Side-chain changes in a minibinder against a HipA N-terminal domain

The surface covered by the binder combined a few strands, a short helix and neighbouring loops, one of them near the target's C terminus. The target was a HipA N-terminal subdomain 1 domain-containing protein from Eubacteriales, and the binder was a helical chain of 63 residues.

Target sequence: MSTDDYLYLTWRPPNGKIYYIVGTLSKKEHFEFAYGHAVDDAIKNGFTPLISFPDLNKVYKSKDMFPAFACRLPDKNRRDIENILQKYGMTEYDEYEFLKRSGARLPIDTLWFIEPQPVRFEGFKNEN

Starting binder: QLSKRTIDIIIDIQKKNGTFSYKIAAELRKNPSEKGVLETLKKHLSPADVQQIYIDLKEKLSQ

Here is the predicted structure of the unmutated complex.
């Protein structure tokens, strides 16, 4: 069975009400990262492309999780790592699952990962 | 059915996001049901672009 397994990297501008899906991280036989169309508008609103991914048009590929994302996670060698994993419902340290479950938010920026969400264009009641 | 106003907002969002085309706009106007709009967007745009339109629409409608 084919399943799509990917996360959106999001960014929120200072004082902004919306966030931008600046890129997509995909889990296939290898990891892939690419910026999306929204990155151009995000840049106009203050987003700086990630140092590890300077080419806005390239699909980056790696067998291992990109260090730029892995560094956002708790260190796997922490004394309390098993408690942290249990908090997220994990039985082993898996970087992709950790990004998915934690969002990998840091206090120093407004970058985080989200899973694709159901898109529902709720019908406006026709008000006449 | 999504109202003409909501369809116009979606189109305006696409123009801002760089995902606009006259073909998509015409198809949206011809198929204005909730399902029709979603299928039209998914047919022409990446999942990320569809998600961004959804995010922007929700914010616009909450104002």

All structures were predicted, and the binding outcomes were computed from their interfaces, not measured. Each candidate carried one change to the binder and was compared with the reference, the best design up to that point.

1. The change p.Glu34Asp shortened an acidic residue in helix 3 that lay against the target's Phe121 and Glu122. Predicted binding was essentially unchanged. Asp34 kept both neighbours, and although its charge sat close to that of Glu122, any repulsion apparently cost little.

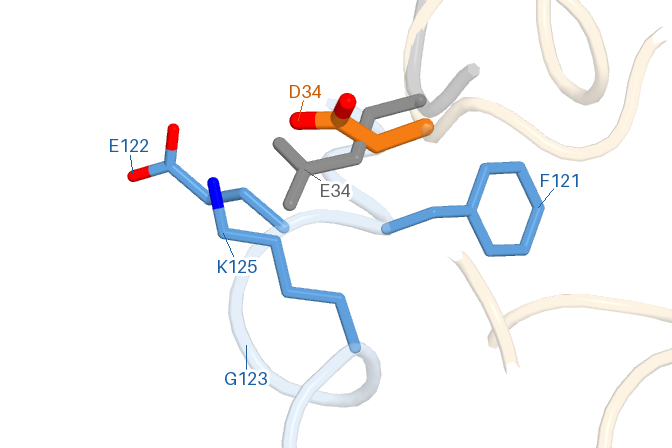
The change p.Glu34Asp near target Phe121 and Glu122, with the old side chain gray, the new one orange and target residues blue. Throughout, dashed lines are the polar contacts of just the one model drawn; the discussion ignores those that don't recur across predictions.

2. In helix 1, p.Lys16Ile removed a lysine that formed a salt bridge with target Asp41. This was predicted to leave binding about the same. Isoleucine still rested against Asp41, suggesting that the charge pair was dispensable in this setting.

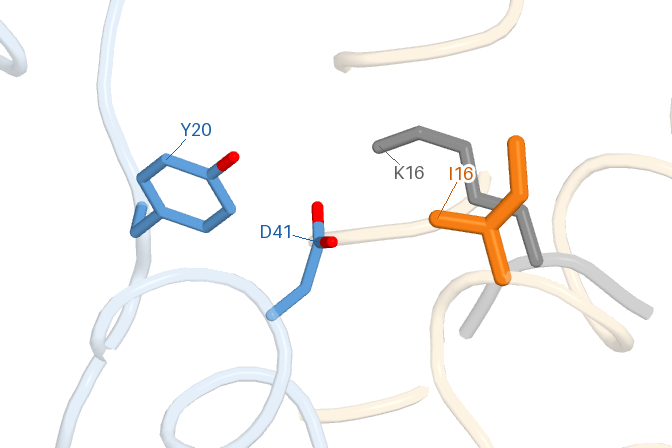
The change p.Lys16Ile with target Tyr20 and Asp41.

3. The change p.Gln52Leu replaced a helix 4 glutamine that hydrogen-bonded to the target backbone at Tyr19 and Ile21 and touched Tyr20 and Ala38. It was predicted to diminish binding sharply, and the binder could not be placed reliably. Leucine has no polar side-chain atoms, so those backbone groups probably went unsatisfied.

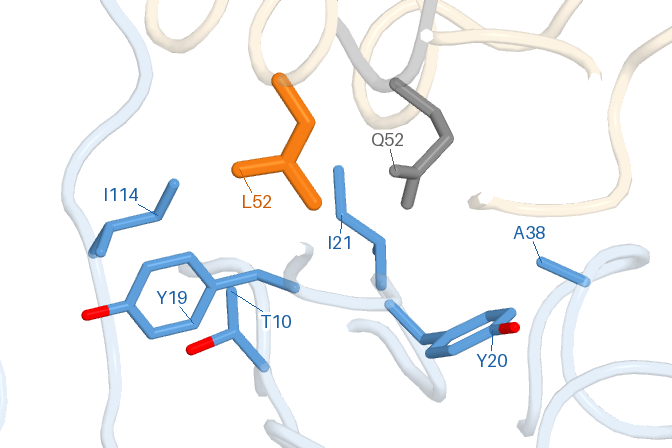
The change p.Gln52Leu beside target Tyr19, Tyr20, Ile21 and Ala38.

4. With p.Val37Ala, a helix 3 residue touching target Phe121 became smaller. Predicted binding held steady. Alanine still reached the ring, and the binder's surrounding leucines may have supplied enough hydrophobic cover.

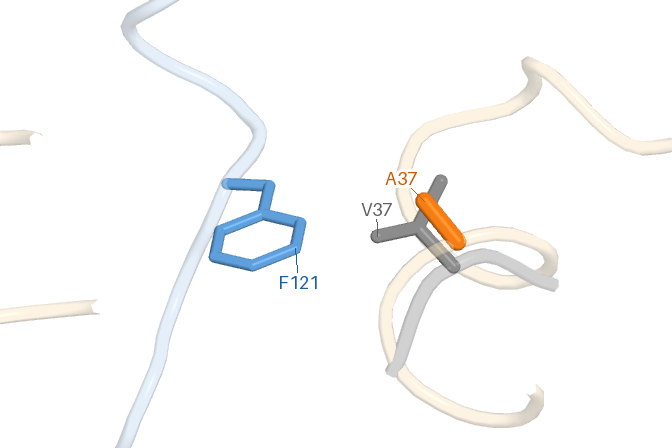
The change p.Val37Ala next to target Phe121.

5. Near the binder's N terminus, p.Ser3Gly removed a loop side chain that only grazed target Phe124. No real shift in binding was predicted. Gly3 lay loosely near target Asn126 and Glu127, and binder Arg5 gained a salt bridge to Glu127, to no evident advantage.

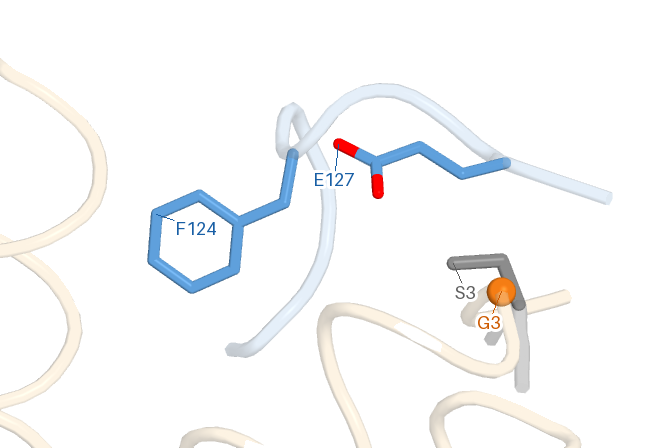
The change p.Ser3Gly with target Phe124 and Glu127.

6. In the same loop, p.Leu2Phe enlarged a residue resting on target Phe121. The candidate was predicted to bind much like the reference. The new ring also reached target Phe124, but binder Pro47 lost a backbone hydrogen bond to target Tyr8, so gains and losses may have cancelled.

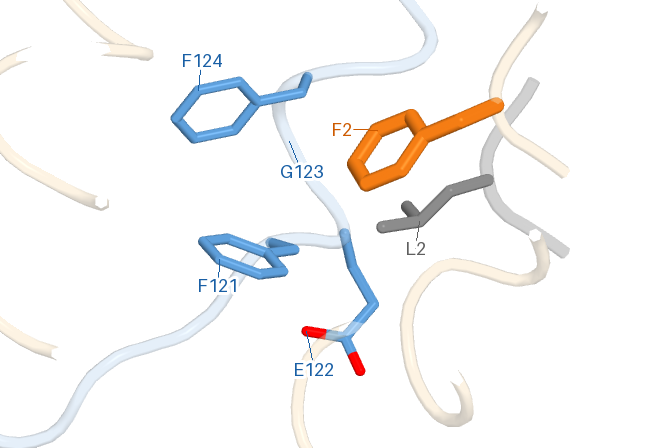
The change p.Leu2Phe alongside target Phe121 and Phe124.

7. The change p.Asp49Tyr replaced a helix 4 aspartate that lay against target His37 and hydrogen-bonded to it. It was predicted to diminish binding severely, with no dependable arrangement of the complex. The likely cause was the loss of a short carboxylate suited to pairing with the histidine.

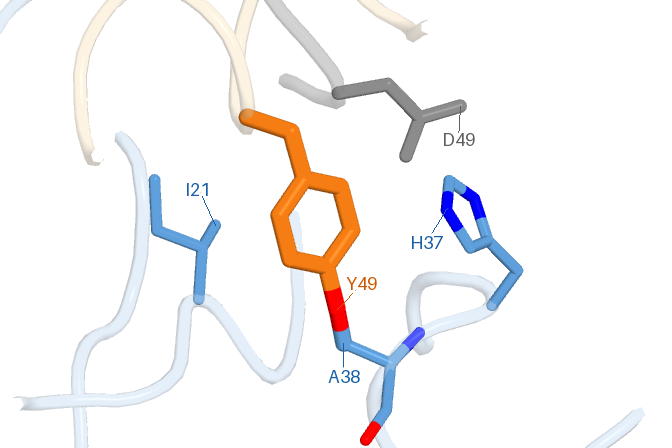
The change p.Asp49Tyr near target Ile21, His37 and Ala38.

8. In helix 1, p.Asn17His altered a residue in marginal contact with target His37 and Asp41. This was predicted to boost binding greatly, and the candidate became the reference. His17 settled against target Tyr20 and Ala38, its flat ring plausibly filling space that asparagine had left open. Binder Tyr54 and Leu57 also gained contact with target Phe124, but that had occurred in neutral candidates too.

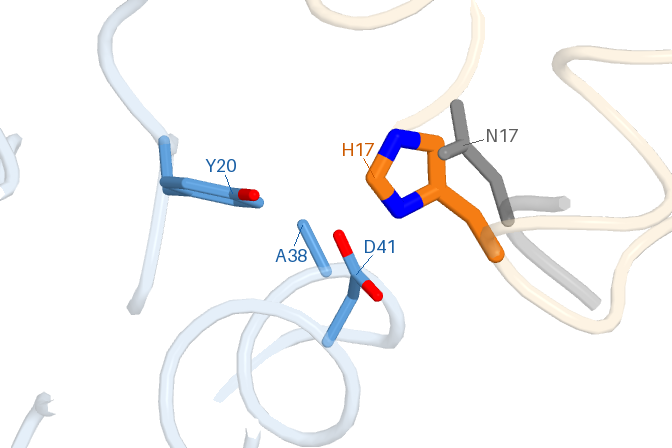
The change p.Asn17His with target Tyr20, Ala38 and Asp41.

9. The change p.Gln14Ala trimmed a helix 1 residue with no consistent target contact. It was predicted to diminish binding. Alanine made no steady contact either, but binder His17 lost touch with target Ala38, hinting that Gln14 helped position it.

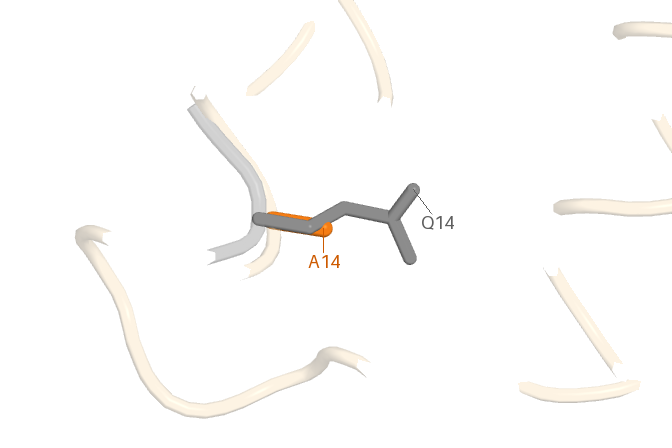
The change p.Gln14Ala, with no target residue close enough to be drawn.

10. With p.Lys16Tyr, an aromatic ring replaced the lysine that both leaned on target Asp41 and paired with its charge. A steep fall in binding was predicted, and the binder's placement became uncertain. Since isoleucine had been tolerated, bulk seemed a likelier cause than lost charge, although that earlier candidate lacked the adjacent His17.

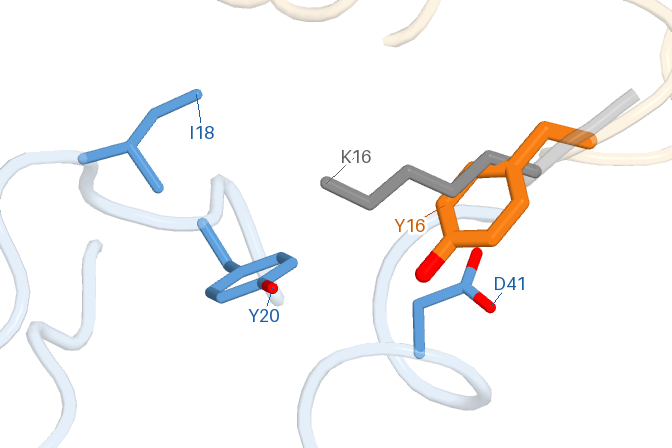
The change p.Lys16Tyr near target Ile18, Tyr20 and Asp41.

11. In helix 4, p.Val50Ser put a hydroxyl in place of a hydrophobic side chain that met target Val119. This was predicted to diminish binding substantially. Serine scarcely reached Val119, and was presumably too small and polar to cover it.

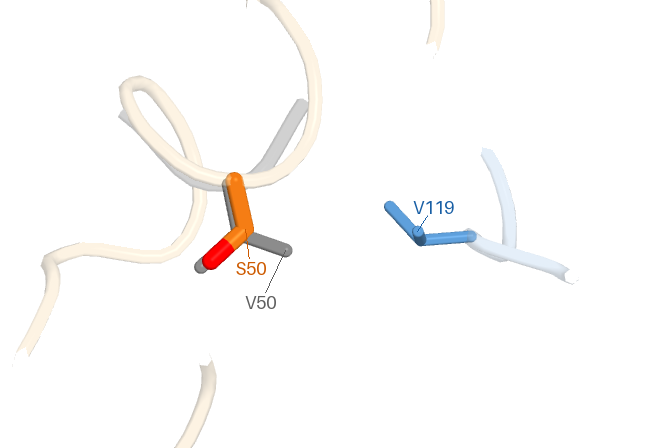
The change p.Val50Ser facing target Val119.

12. The change p.Gln52Glu swapped the amide bonded to the target's Tyr19 and Ile21 backbone for a carboxylate. Predicted binding dropped far below the reference, and no trustworthy complex emerged. Glutamate has nearly the same shape but cannot donate a side-chain hydrogen bond, which pointed to the amide's chemistry as the requirement.

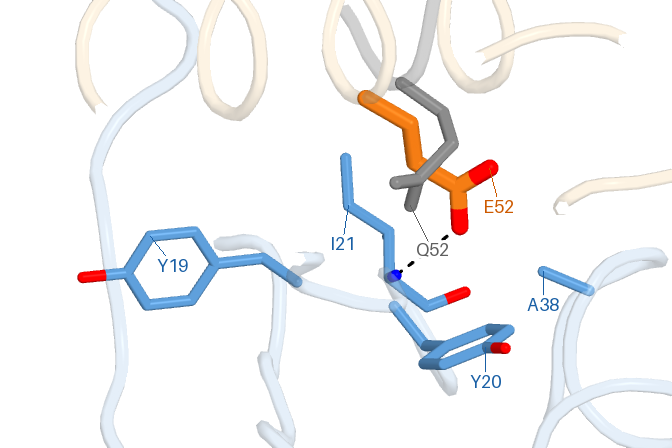
The change p.Gln52Glu with target Tyr19, Tyr20, Ile21 and Ala38.

13. With p.Gln52His, a polar ring replaced that same backbone-bonded glutamine. This was predicted to diminish binding heavily, leaving the binder's position unresolved. Histidine can both donate and accept hydrogen bonds, but probably not with glutamine's reach and geometry.

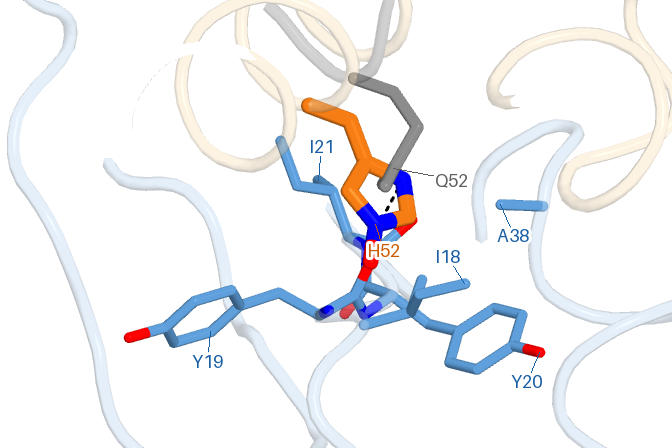
The change p.Gln52His beside target Ile18, Tyr19, Tyr20, Ile21 and Ala38.

14. The change p.Asp49Gln lengthened and neutralised the residue hydrogen-bonded to target His37. A large loss of binding was predicted. Gln49 still touched His37 but no longer bonded to it, while binder His17 and Thr19 lost contact with target Ala38 and His37, respectively. A new hydrogen bond from binder Thr6 to target Glu127 did not compensate. As with tyrosine, the missing carboxylate was the likely cause.

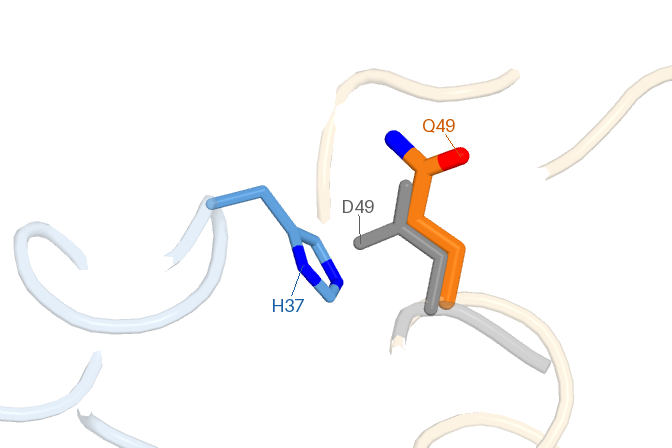
The change p.Asp49Gln next to target His37.

15. In p.Gln52Met, a flexible side chain of similar length replaced the glutamine linked to the target's Tyr19 and Ile21 backbone. It was predicted to diminish binding markedly, and the modelled complex was unreliable. Like the other replacements here, methionine presumably could not reproduce the amide's hydrogen bonds.

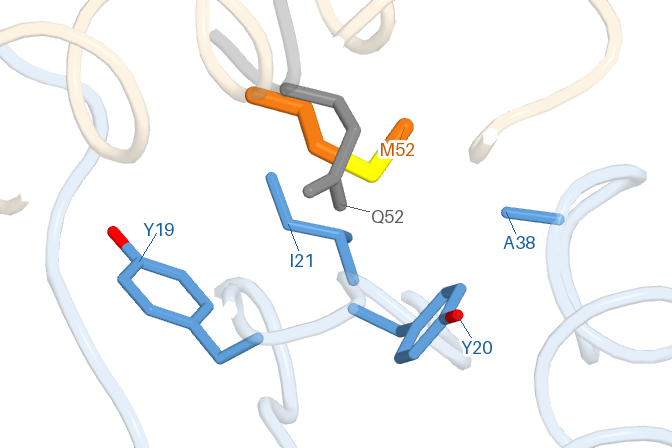
The change p.Gln52Met with target Tyr19, Tyr20, Ile21 and Ala38.

16. The change p.Leu57Ile moved the branch point of a helix 4 side chain touching target Phe121 and Phe124. It was predicted to diminish binding. Ile57 kept both contacts, but binder Tyr54 and Lys58 lost theirs with Phe124, and binder Glu34 lay close to the like charge of target Glu122. Branching nearer the backbone may have disturbed the fit of this loop.

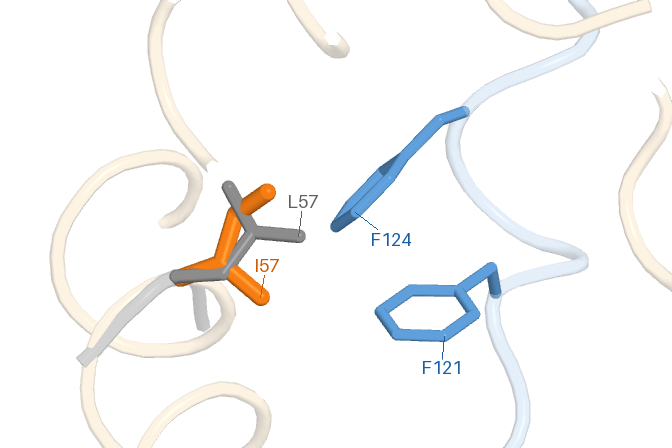
The change p.Leu57Ile between target Phe121 and Phe124.

17. Also in helix 4, p.Asp56Glu extended an acidic residue that just brushed target Ile18. This was predicted to boost binding, and the change was carried into the reference alongside His17. Glu56 lay firmly against Ile18, probably because the extra methylene offered more nonpolar surface. Glutamate's greater preference for helices may also have helped.

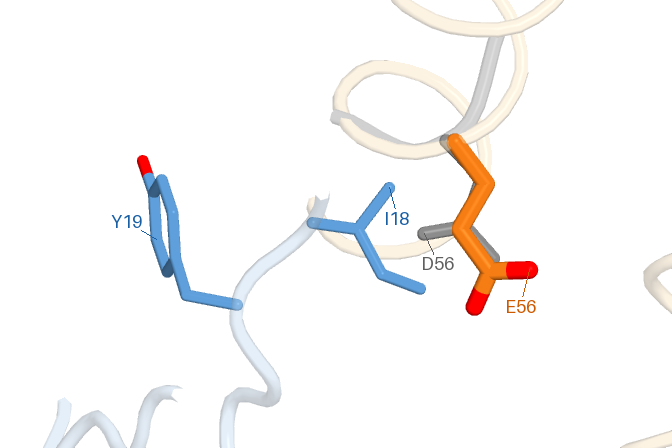
The change p.Asp56Glu near target Ile18 and Tyr19.

18. In helix 3, p.Leu38Tyr introduced a ring where leucine met target Val119 and Phe121. Binding was predicted to stay level. Tyr38 kept both partners while binder Tyr54 lost contact with Phe121, so the added bulk seemed only to redistribute the packing.

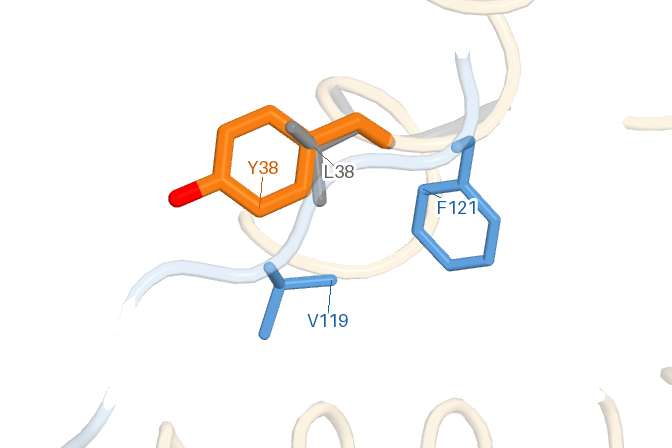
The change p.Leu38Tyr with target Val119 and Phe121.

19. The change p.Ser3Gln lengthened the loop residue lying loosely near target Asn126 and Glu127. It made little difference to predicted binding. Gln3 touched Glu127 and hydrogen-bonded to its backbone, but, as the glycine variant had suggested, contacts between these chain ends seemed to count for little.

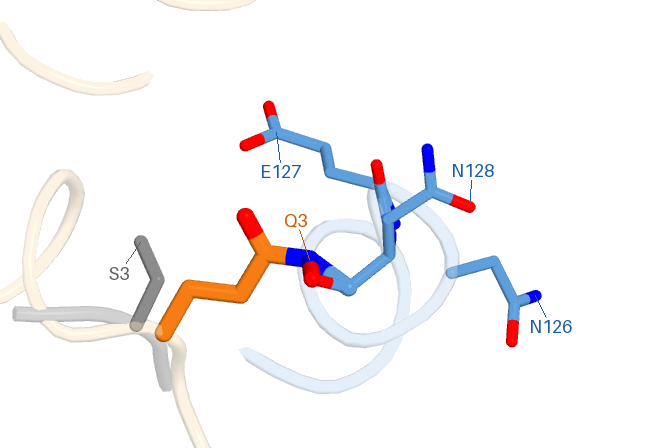
The change p.Ser3Gln near target Asn126, Glu127 and Asn128.

The best design overall was p.Asn17His/p.Asp56Glu. Its interface was modelled with confidence, and it was predicted to bind far better than the starting design.

Final binder: QLSKRTIDIIIDIQKKHGTFSYKIAAELRKNPSEKGVLETLKKHLSPADVQQIYIELKEKLSQ

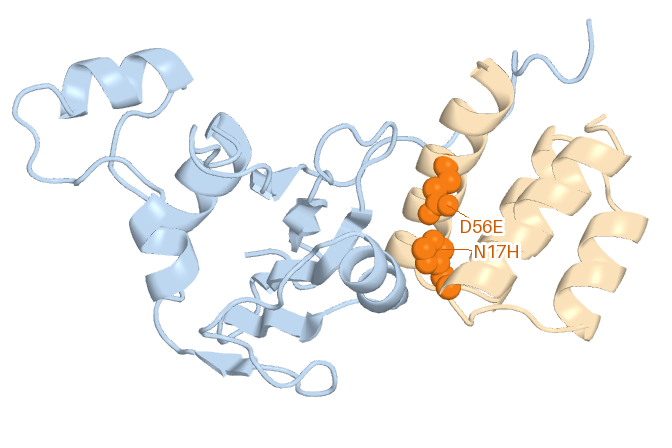
The whole final complex, with the target pale blue, the binder pale orange and the side chains that differ from the start as orange spheres.

The predictions favored a binder anchored by helix 4. They called for glutamine at position 52 to bond with the target's Tyr19 and Ile21 backbone, aspartate at 49 for target His37, and a hydrophobic side chain such as valine at 50 over target Val119. Leucine at 57 suited target Phe121 and Phe124 better than isoleucine. Further predicted gains came from turning marginal contacts into close ones, with histidine at 17 against target Tyr20 and Ala38, and glutamate at 56 against target Ile18.

Binder positions 2, 3, 34, 37 and 38 tolerated the changes tried, without benefit. The predictions argued against replacing the binder's Gln52 or Asp49, even with close relatives, and against a small polar residue at 50, a bulky ring at 16, or trimming Gln14 to alanine despite its lack of steady target contact.